# Minibinder mutations against oomycete cytochrome b-c1 complex subunit 7

A tyrosine near the target's N-terminus was the site's most distinctive residue, with both helices of the starting 63-residue minibinder lying against it. The target was cytochrome b-c1 complex subunit 7 from Oomycota, part of mitochondrial respiratory complex III.

Target sequence: MVLGQIAKLYQKSVAKQLRQLGLRYDDALVETAEVQRAVHWLNRDQSLARTRRLSRAADLSFKRAYLPEEIQNIQEPFNFYLQDKVAEATELADERNKLTKW

Starting binder: SEEELLKILKEMIKENKKRLKELMKKFRKEGLSREEVIKALRELIQMMINNLEAFEELEKNEQ

Structure prediction before any mutation:
Amino acid sequence: MVLGQIAKLYQKSVAKQLRQLGLRYDDALVETAEVQRAVHWLNRDQSLARTRRLSRAADLSFKRAYLPEEIQNIQEPFNFYLQDKVAEATELADERNKLTKW
Amino acid sequence: SEEELLKILKEMIKENKKRLKELMKKFRKEGLSREEVIKALRELIQMMINNLEAFEELEKNEQ
């Protein structure tokens, strides 16, 4: 119960920092082979948007600035746009390992 | 205790904010490339995400 409340408070803090730079959770995933494949599978609009979010975050960091509060509020830090693709890439890698292990 | 856990949480939040501000100062002062900046931001955010996942795992074990 208490740890659940603490985890939610920490989650809110992380979400705030992501919104300040216009980043999403999945923008920060460790680039394992599976994540790299998932990124490769993004459609053009998703891929371009991801690149623009990362570039904008870098520019903001250079300026020591954050997005205006109005813009922060419409960000979607927990839009997990890679999760299904990462799961699929992991399943294919597991399948390949079974075949090559033989 | 609950009070000590809340104190630890507040200190972690303050440290995350401090590290981001220090990183932003470093980017500007040292003239890092855009790609170096993006990599450093990912590493900082990944540390925060790892901490969140650790809290969620502890919550599961507490039931």

The binder's two ends met the target around that tyrosine, Tyr10, while its middle faced the target stretch from Leu54 to Tyr66. All structures and binding effects here were computed rather than measured, and may be mistaken. Each mutant was made from the best binder so far, called the baseline, and compared with it. Mutations were carried forward only where stated.

1. Arg34→Lys left predicted binding about the same. On binder helix 2, lysine kept the salt bridge to target Asp59, still hydrogen-bonded to target Ser55, and packed against Ser55 and Ala58. Either positive side chain seemed to suit this acidic spot.

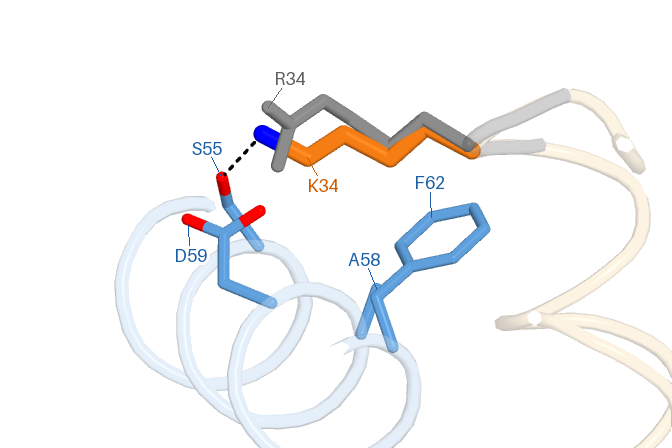
Arg34→Lys beside target Ser55, Ala58 and Asp59, with the old side chain gray, the new one orange and target residues blue. The close-ups each come from a single predicted structure, whose polar contacts are dashed; the description keeps to bonds found in a majority of the models.

2. Arg28→Tyr, Met48→Tyr and Phe55→Val together weakened predicted binding. In the baseline, Arg28 had only grazed the target, Met48 had rested on target Gln17, and Phe55 had covered target Ile6, Ala7 and Tyr10. The mutant could not be placed reliably, and no single mutation could be blamed.

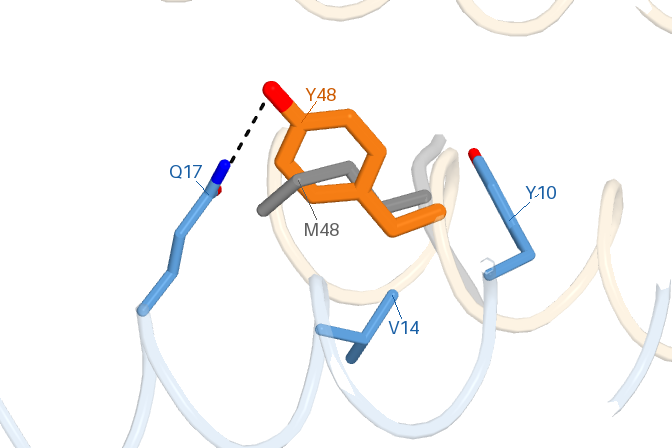
Met48→Tyr with target Tyr10, Val14 and Gln17.

3. With Asn16→Asp, predicted binding was far stronger, and the mutant became the baseline. On helix 1, asparagine had hydrogen-bonded to target Tyr10 and made a backbone hydrogen bond with target Gln17. Aspartate lost the latter but both bonded to and packed against Tyr10, which binder Ile13 now touched too. A charged carboxylate may have accepted the tyrosine's hydroxyl hydrogen more strongly than a neutral amide.

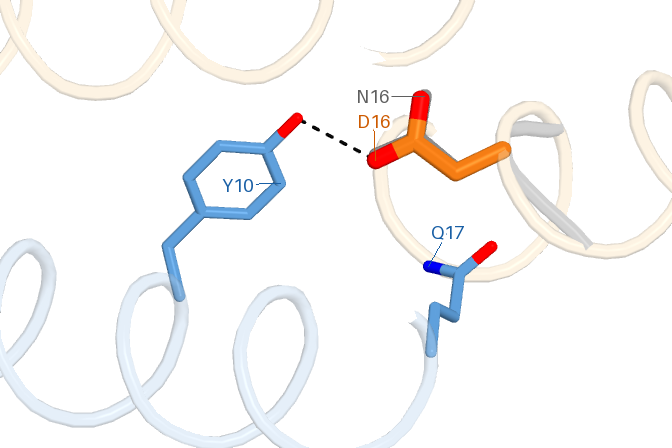
Asn16→Asp with target Tyr10 and Gln17.

4. Leu9→Phe made predicted binding much weaker. Both side chains reached from helix 1 to the target's Ile6, Leu9 and Tyr10, but binder Leu20 lost target Leu21, and binder Glu62 lost its hydrogen bond to target Met1. The rigid ring may have fitted this hydrophobic patch poorly and shifted the binder.

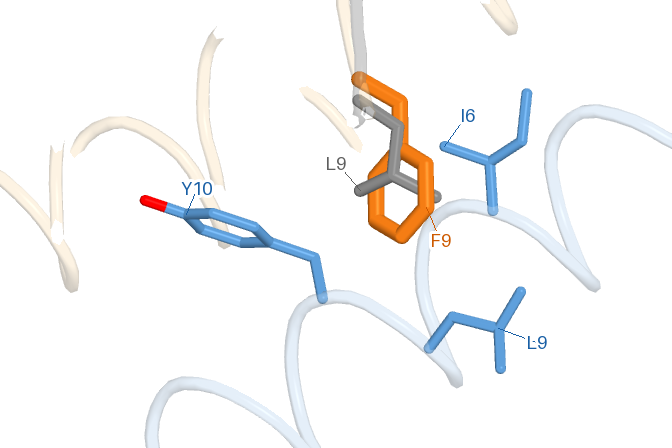
Binder Leu9→Phe against target Ile6, Leu9 and Tyr10.

5. Predicted binding was weaker after Lys25→His. The helix 1 lysine had packed against target Arg64, and histidine made a hydrogen bond to it instead. That exchange did not clearly explain the loss.

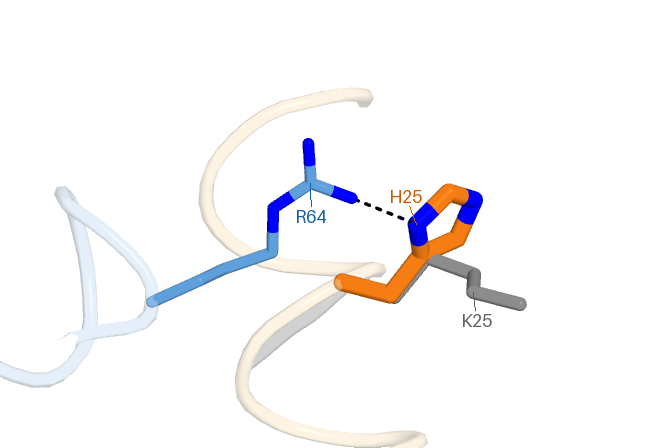
Lys25→His beside target Arg64.

6. Combining Leu9→Met, Lys17→Leu and Glu62→Ile gave far weaker predicted binding. Binder Leu9 had occupied the patch beside target Tyr10, and Lys17 had scarcely reached target Gln17. Glu62, in the binder's tail, had bonded to the backbone of target Met1 and touched target Leu3. Isoleucine's side chain could not make that bond, but without a dependable model of the complex the cause stayed open.

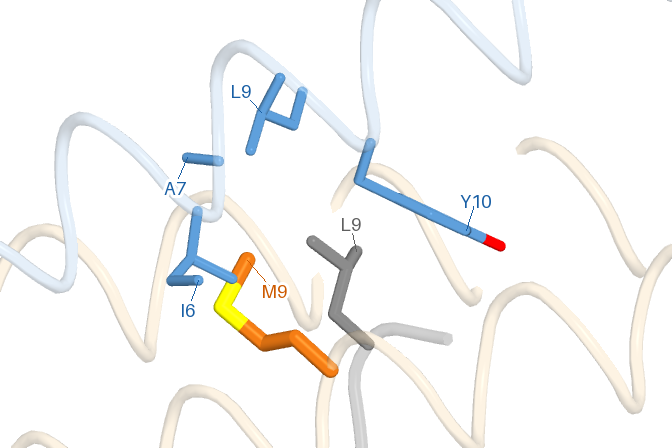
Binder Leu9→Met, laid onto the earlier design's pose, with target Ile6, Ala7, Leu9 and Tyr10.

7. Ile38→Tyr sharply weakened predicted binding. Isoleucine on helix 2 had packed against target Leu54 and Ala58, and no convincing arrangement emerged for the mutant. A long aromatic side chain probably lacked room where these helices met.

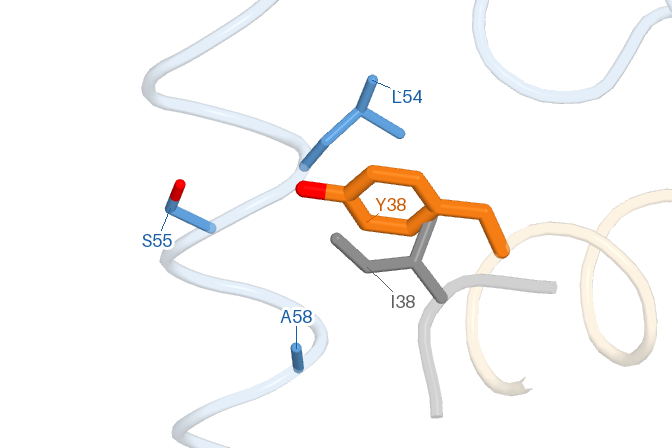
Ile38→Tyr with target Leu54, Ser55 and Ala58.

8. Met24→Gln with Arg34→Lys strengthened predicted binding, and both entered the baseline. Methionine on helix 1 had lain against target Ser61, Arg64 and Tyr66, whereas glutamine packed against Ser61 and hydrogen-bonded to it. Lys34 kept the salt bridge to target Asp59, and binder Arg42 gained a bond to the backbone of target Leu29. Lysine alone had been neutral in mutant 1, which hinted at a role for glutamine, though glutamine was never tested alone.

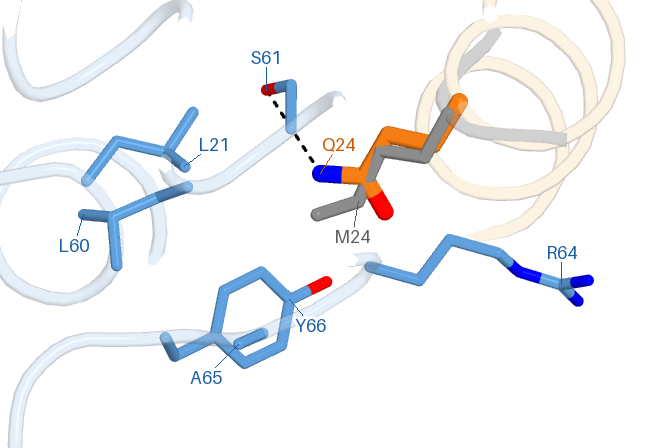
Met24→Gln with target Ser61, Arg64 and Tyr66.

9. Leu20→Ile, Glu59→Asp and Glu62→Asp led to weaker predicted binding. Binder position 20 gave up target Leu21 and Tyr66 for Gln17, and binder Gln24 lost its bond to target Ser61. Both aspartates touched target Leu3, and Asp59 added a bond to the backbone of target Gly4. The lost hydrophobic packing may have outweighed that gain, although the mutations were not separated.

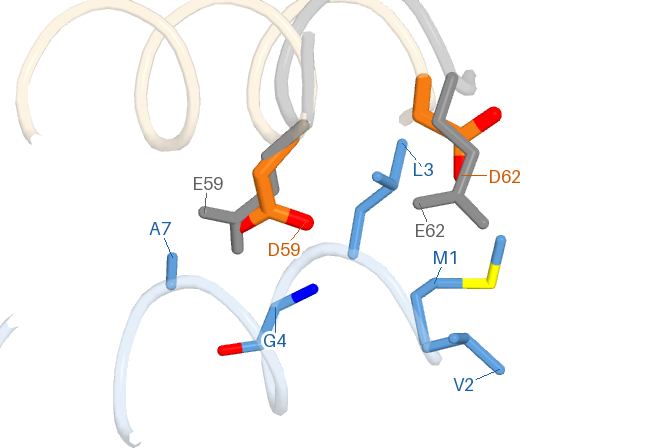
Glu59→Asp and Glu62→Asp near target Met1, Leu3 and Gly4.

10. Arg42→Trp left predicted binding far weaker. From helix 2, arginine had formed a salt bridge with target Glu31 and hydrogen bonds to the backbone of target Asp27 and Leu29, despite the target's positive Arg50 nearby. The mutant's placement was uncertain, but tryptophan presumably could not replace this charged network.

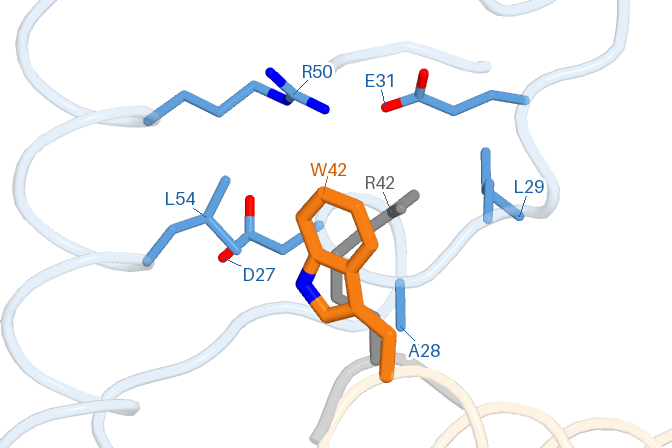
Arg42→Trp with target Asp27, Leu29, Glu31 and Arg50.

11. For Val37→Ile, Arg42→Tyr and Phe55→Tyr, predicted binding was much weaker. Val37 had touched target Ala58 and Phe62, while Phe55 had lain against the target's first helix. No reliable bound structure was obtained. Losing the Arg42 network was a plausible cause given mutant 10, though the other mutations could have contributed.

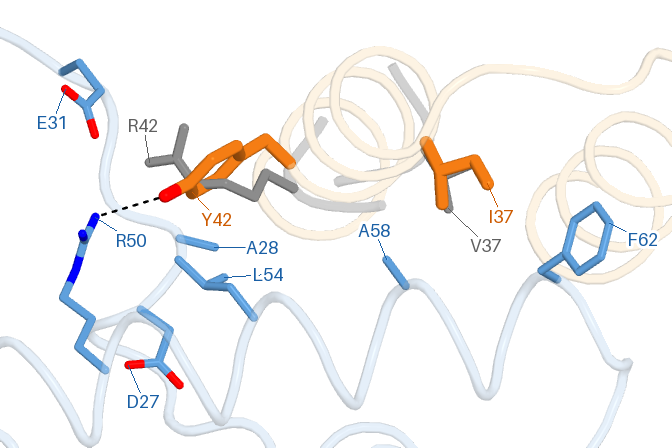
Arg42→Tyr and Val37→Ile with target Glu31, Leu54, Ala58 and Phe62.

12. Asp16→Ser greatly weakened predicted binding. Aspartate had bonded to and packed against target Tyr10, whereas the serine mutant could not be positioned with confidence. Being shorter and uncharged, serine was probably a poor partner for the tyrosine hydroxyl.

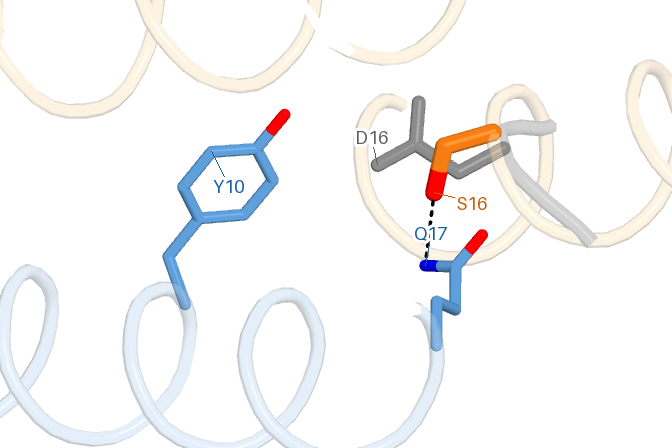
Asp16→Ser beside target Tyr10 and Gln17.

13. Predicted binding was essentially unchanged by Leu9→Met. Methionine kept leucine's contacts with target Ile6, Leu9 and Tyr10, perhaps because a flexible chain could adapt where phenylalanine could not. This suggested that the loss in mutant 6 came from its other mutations or from the combination.

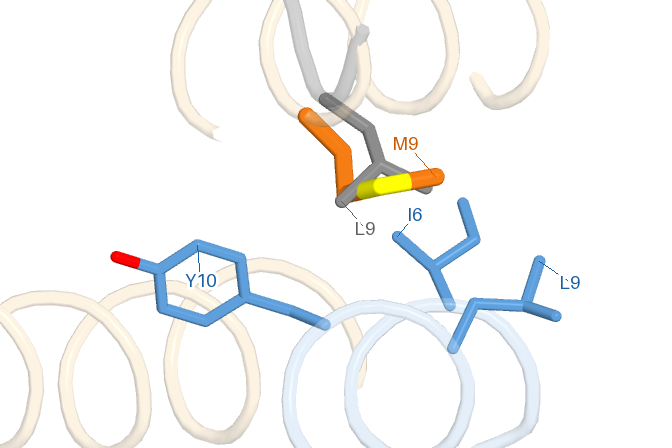
Binder Leu9→Met against target Ile6, Leu9 and Tyr10.

14. Leu44→Trp gave stronger predicted binding and joined the baseline. Leucine on helix 2 had made no consistent contact, but tryptophan reached target Gln17 and Leu21. Binder Met48 lost its own contact with Gln17, and binder Val37 lost target Phe62. The large ring seemed to more than compensate by spanning a gap that leucine had left.

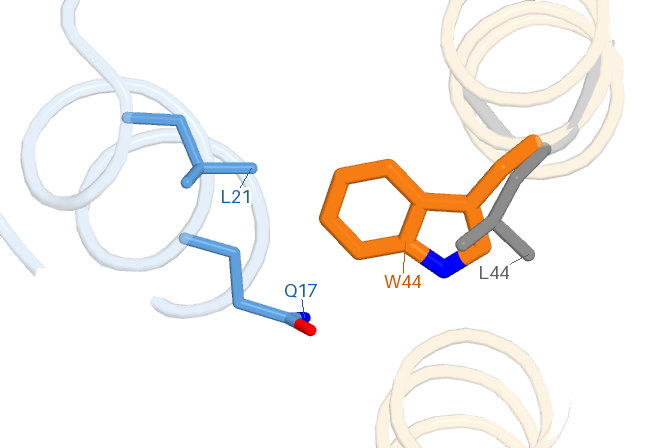
Leu44→Trp with target Gln17 and Leu21.

15. Arg28→Glu made little difference to predicted binding. The helix 1 arginine had sat close to the like charge of target Arg64, and glutamate formed a salt bridge there. The contacts did not explain why this brought no gain, though ion pairs exposed to water often contribute little.

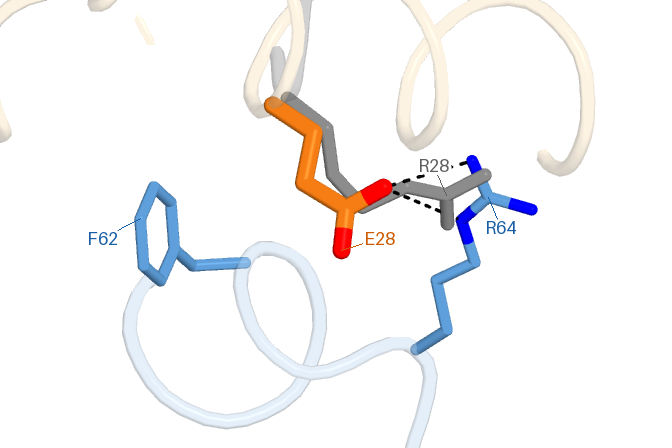
Arg28→Glu beside target Phe62 and Arg64.

16. With Leu9→Phe, Gln46→His and Phe55→Tyr, predicted binding became far weaker. Phe9 kept the same target partners, and His46 still touched target Val30 but lacked glutamine's bond to the backbone of target Ala28. Tyr55 lost target Ile6 and Tyr10, lying against Leu3 and Ala7. Phe9 alone had been very costly in mutant 4 and may have accounted for much of this result.

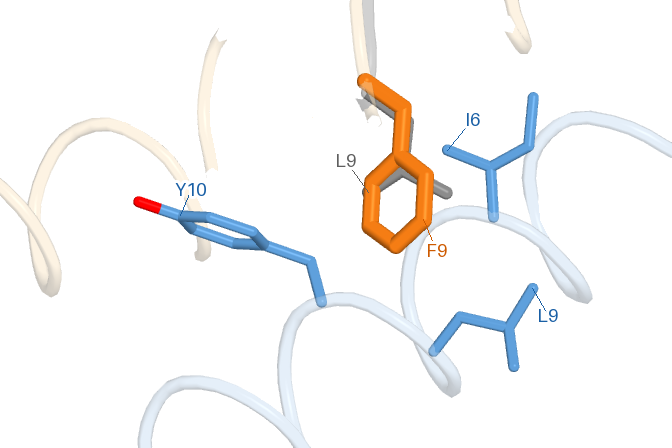
Binder Leu9→Phe with target Ile6, Leu9 and Tyr10.

17. Asp16→Asn plus Leu41→Ser made predicted binding much weaker. The first reversed the favorable mutation at target Tyr10, and the second removed a helix 2 leucine that had packed against target Ala57 and Ser61. The mutant had no trustworthy bound model, and serine's share of the loss remained unknown.

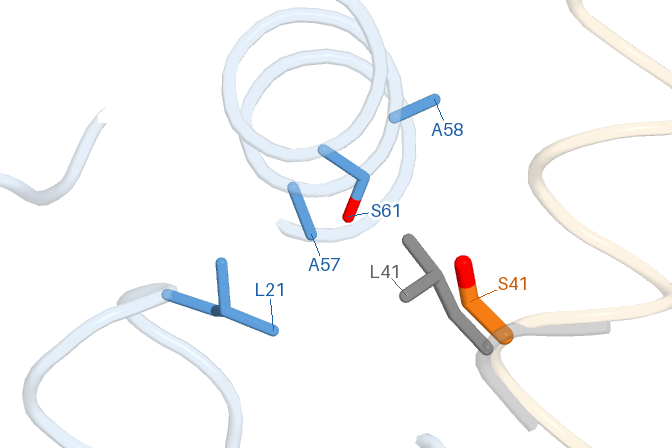
Leu41→Ser with target Leu21, Ala57, Ala58 and Ser61.

18. Leu6→Phe, Gln24→Met and Phe55→Leu produced stronger predicted binding, and all three passed into the baseline. On helix 1, Phe6 kept target Ile6 and also reached target Leu9. Met24 gave up the hydrogen bond to target Ser61 and regained target Tyr66, while Leu55 retained target Ile6, Ala7 and Tyr10. Broader hydrophobic packing may have helped, but no mutation could be credited individually. The Gln24 hydrogen bond was evidently dispensable in this combination.

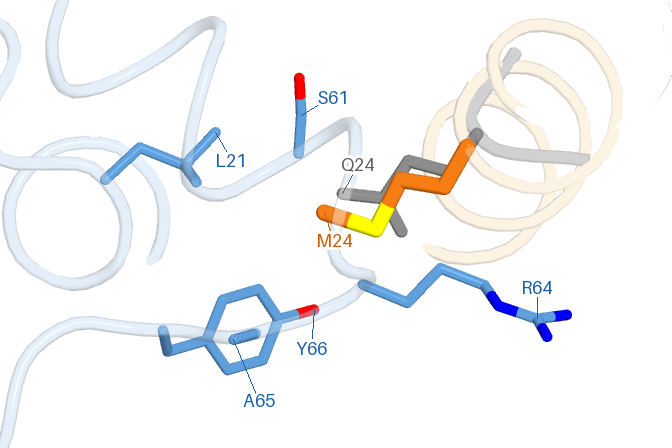
Gln24→Met with target Ser61, Arg64 and Tyr66.

19. After Arg42→Tyr and Leu52→Val, predicted binding was far weaker. Tyrosine packed against target Ala28 and Leu54 and hydrogen-bonded to target Arg50, but arginine's salt bridge and backbone bonds were gone. Val52, also on helix 2, still touched target Tyr10 and Gln11. The lost network was the likelier cause, in line with mutant 10, although valine's effect was not isolated.

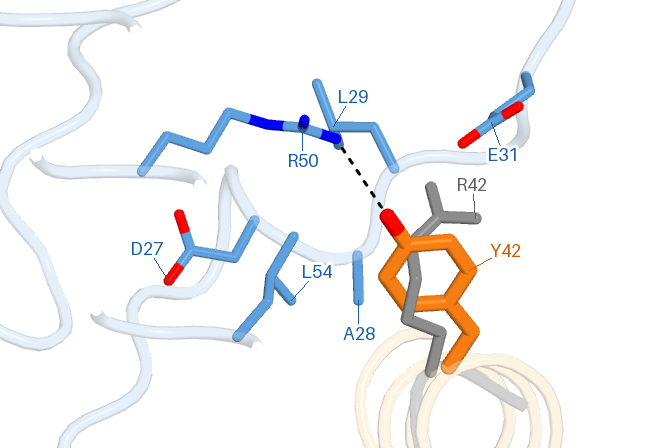
Arg42→Tyr with target Ala28, Glu31, Arg50 and Leu54.

The best design overall was mutant 18, with far stronger predicted binding than the start and a confidently modelled interface. It carried Leu6→Phe, Asn16→Asp, Arg34→Lys, Leu44→Trp and Phe55→Leu, with position 24 back at methionine.

Final binder: SEEELFKILKEMIKEDKKRLKELMKKFRKEGLSKEEVIKALREWIQMMINNLEALEELEKNEQ

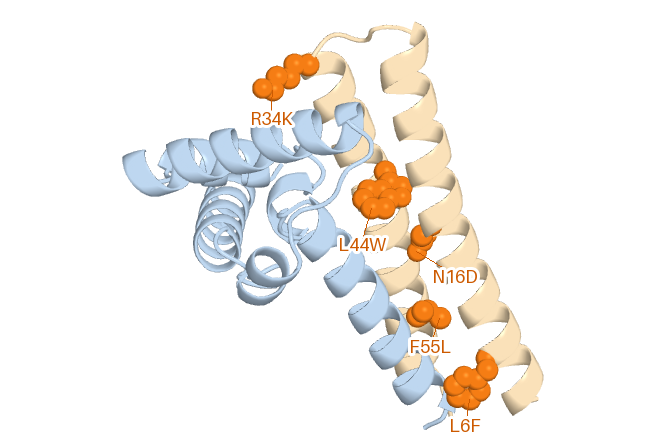
The final complex, with the target pale blue, the binder pale orange and side chains that differ from the start as orange spheres.

The predictions favored two charged anchors on the binder: aspartate at 16 for target Tyr10, and arginine at 42 for target Glu31 and the neighboring backbone. Every mutant that removed either had far weaker predicted binding. Opposite target Asp59, binder position 34 accepted lysine or arginine.

Around these anchors, the predictions favored hydrophobic side chains matched to the available space. On the binder, that meant leucine or methionine at 9, isoleucine at 38, and tryptophan at 44 to reach target Gln17 and Leu21. Phenylalanine at 6 and leucine at 20, 41 and 55 had support only from combined mutations, as did both methionine and glutamine at 24. The choices to avoid were aromatic rings at binder positions 9, 38 and 42. Adding polar contacts to target Arg64 from binder positions 25 or 28 brought no predicted gain.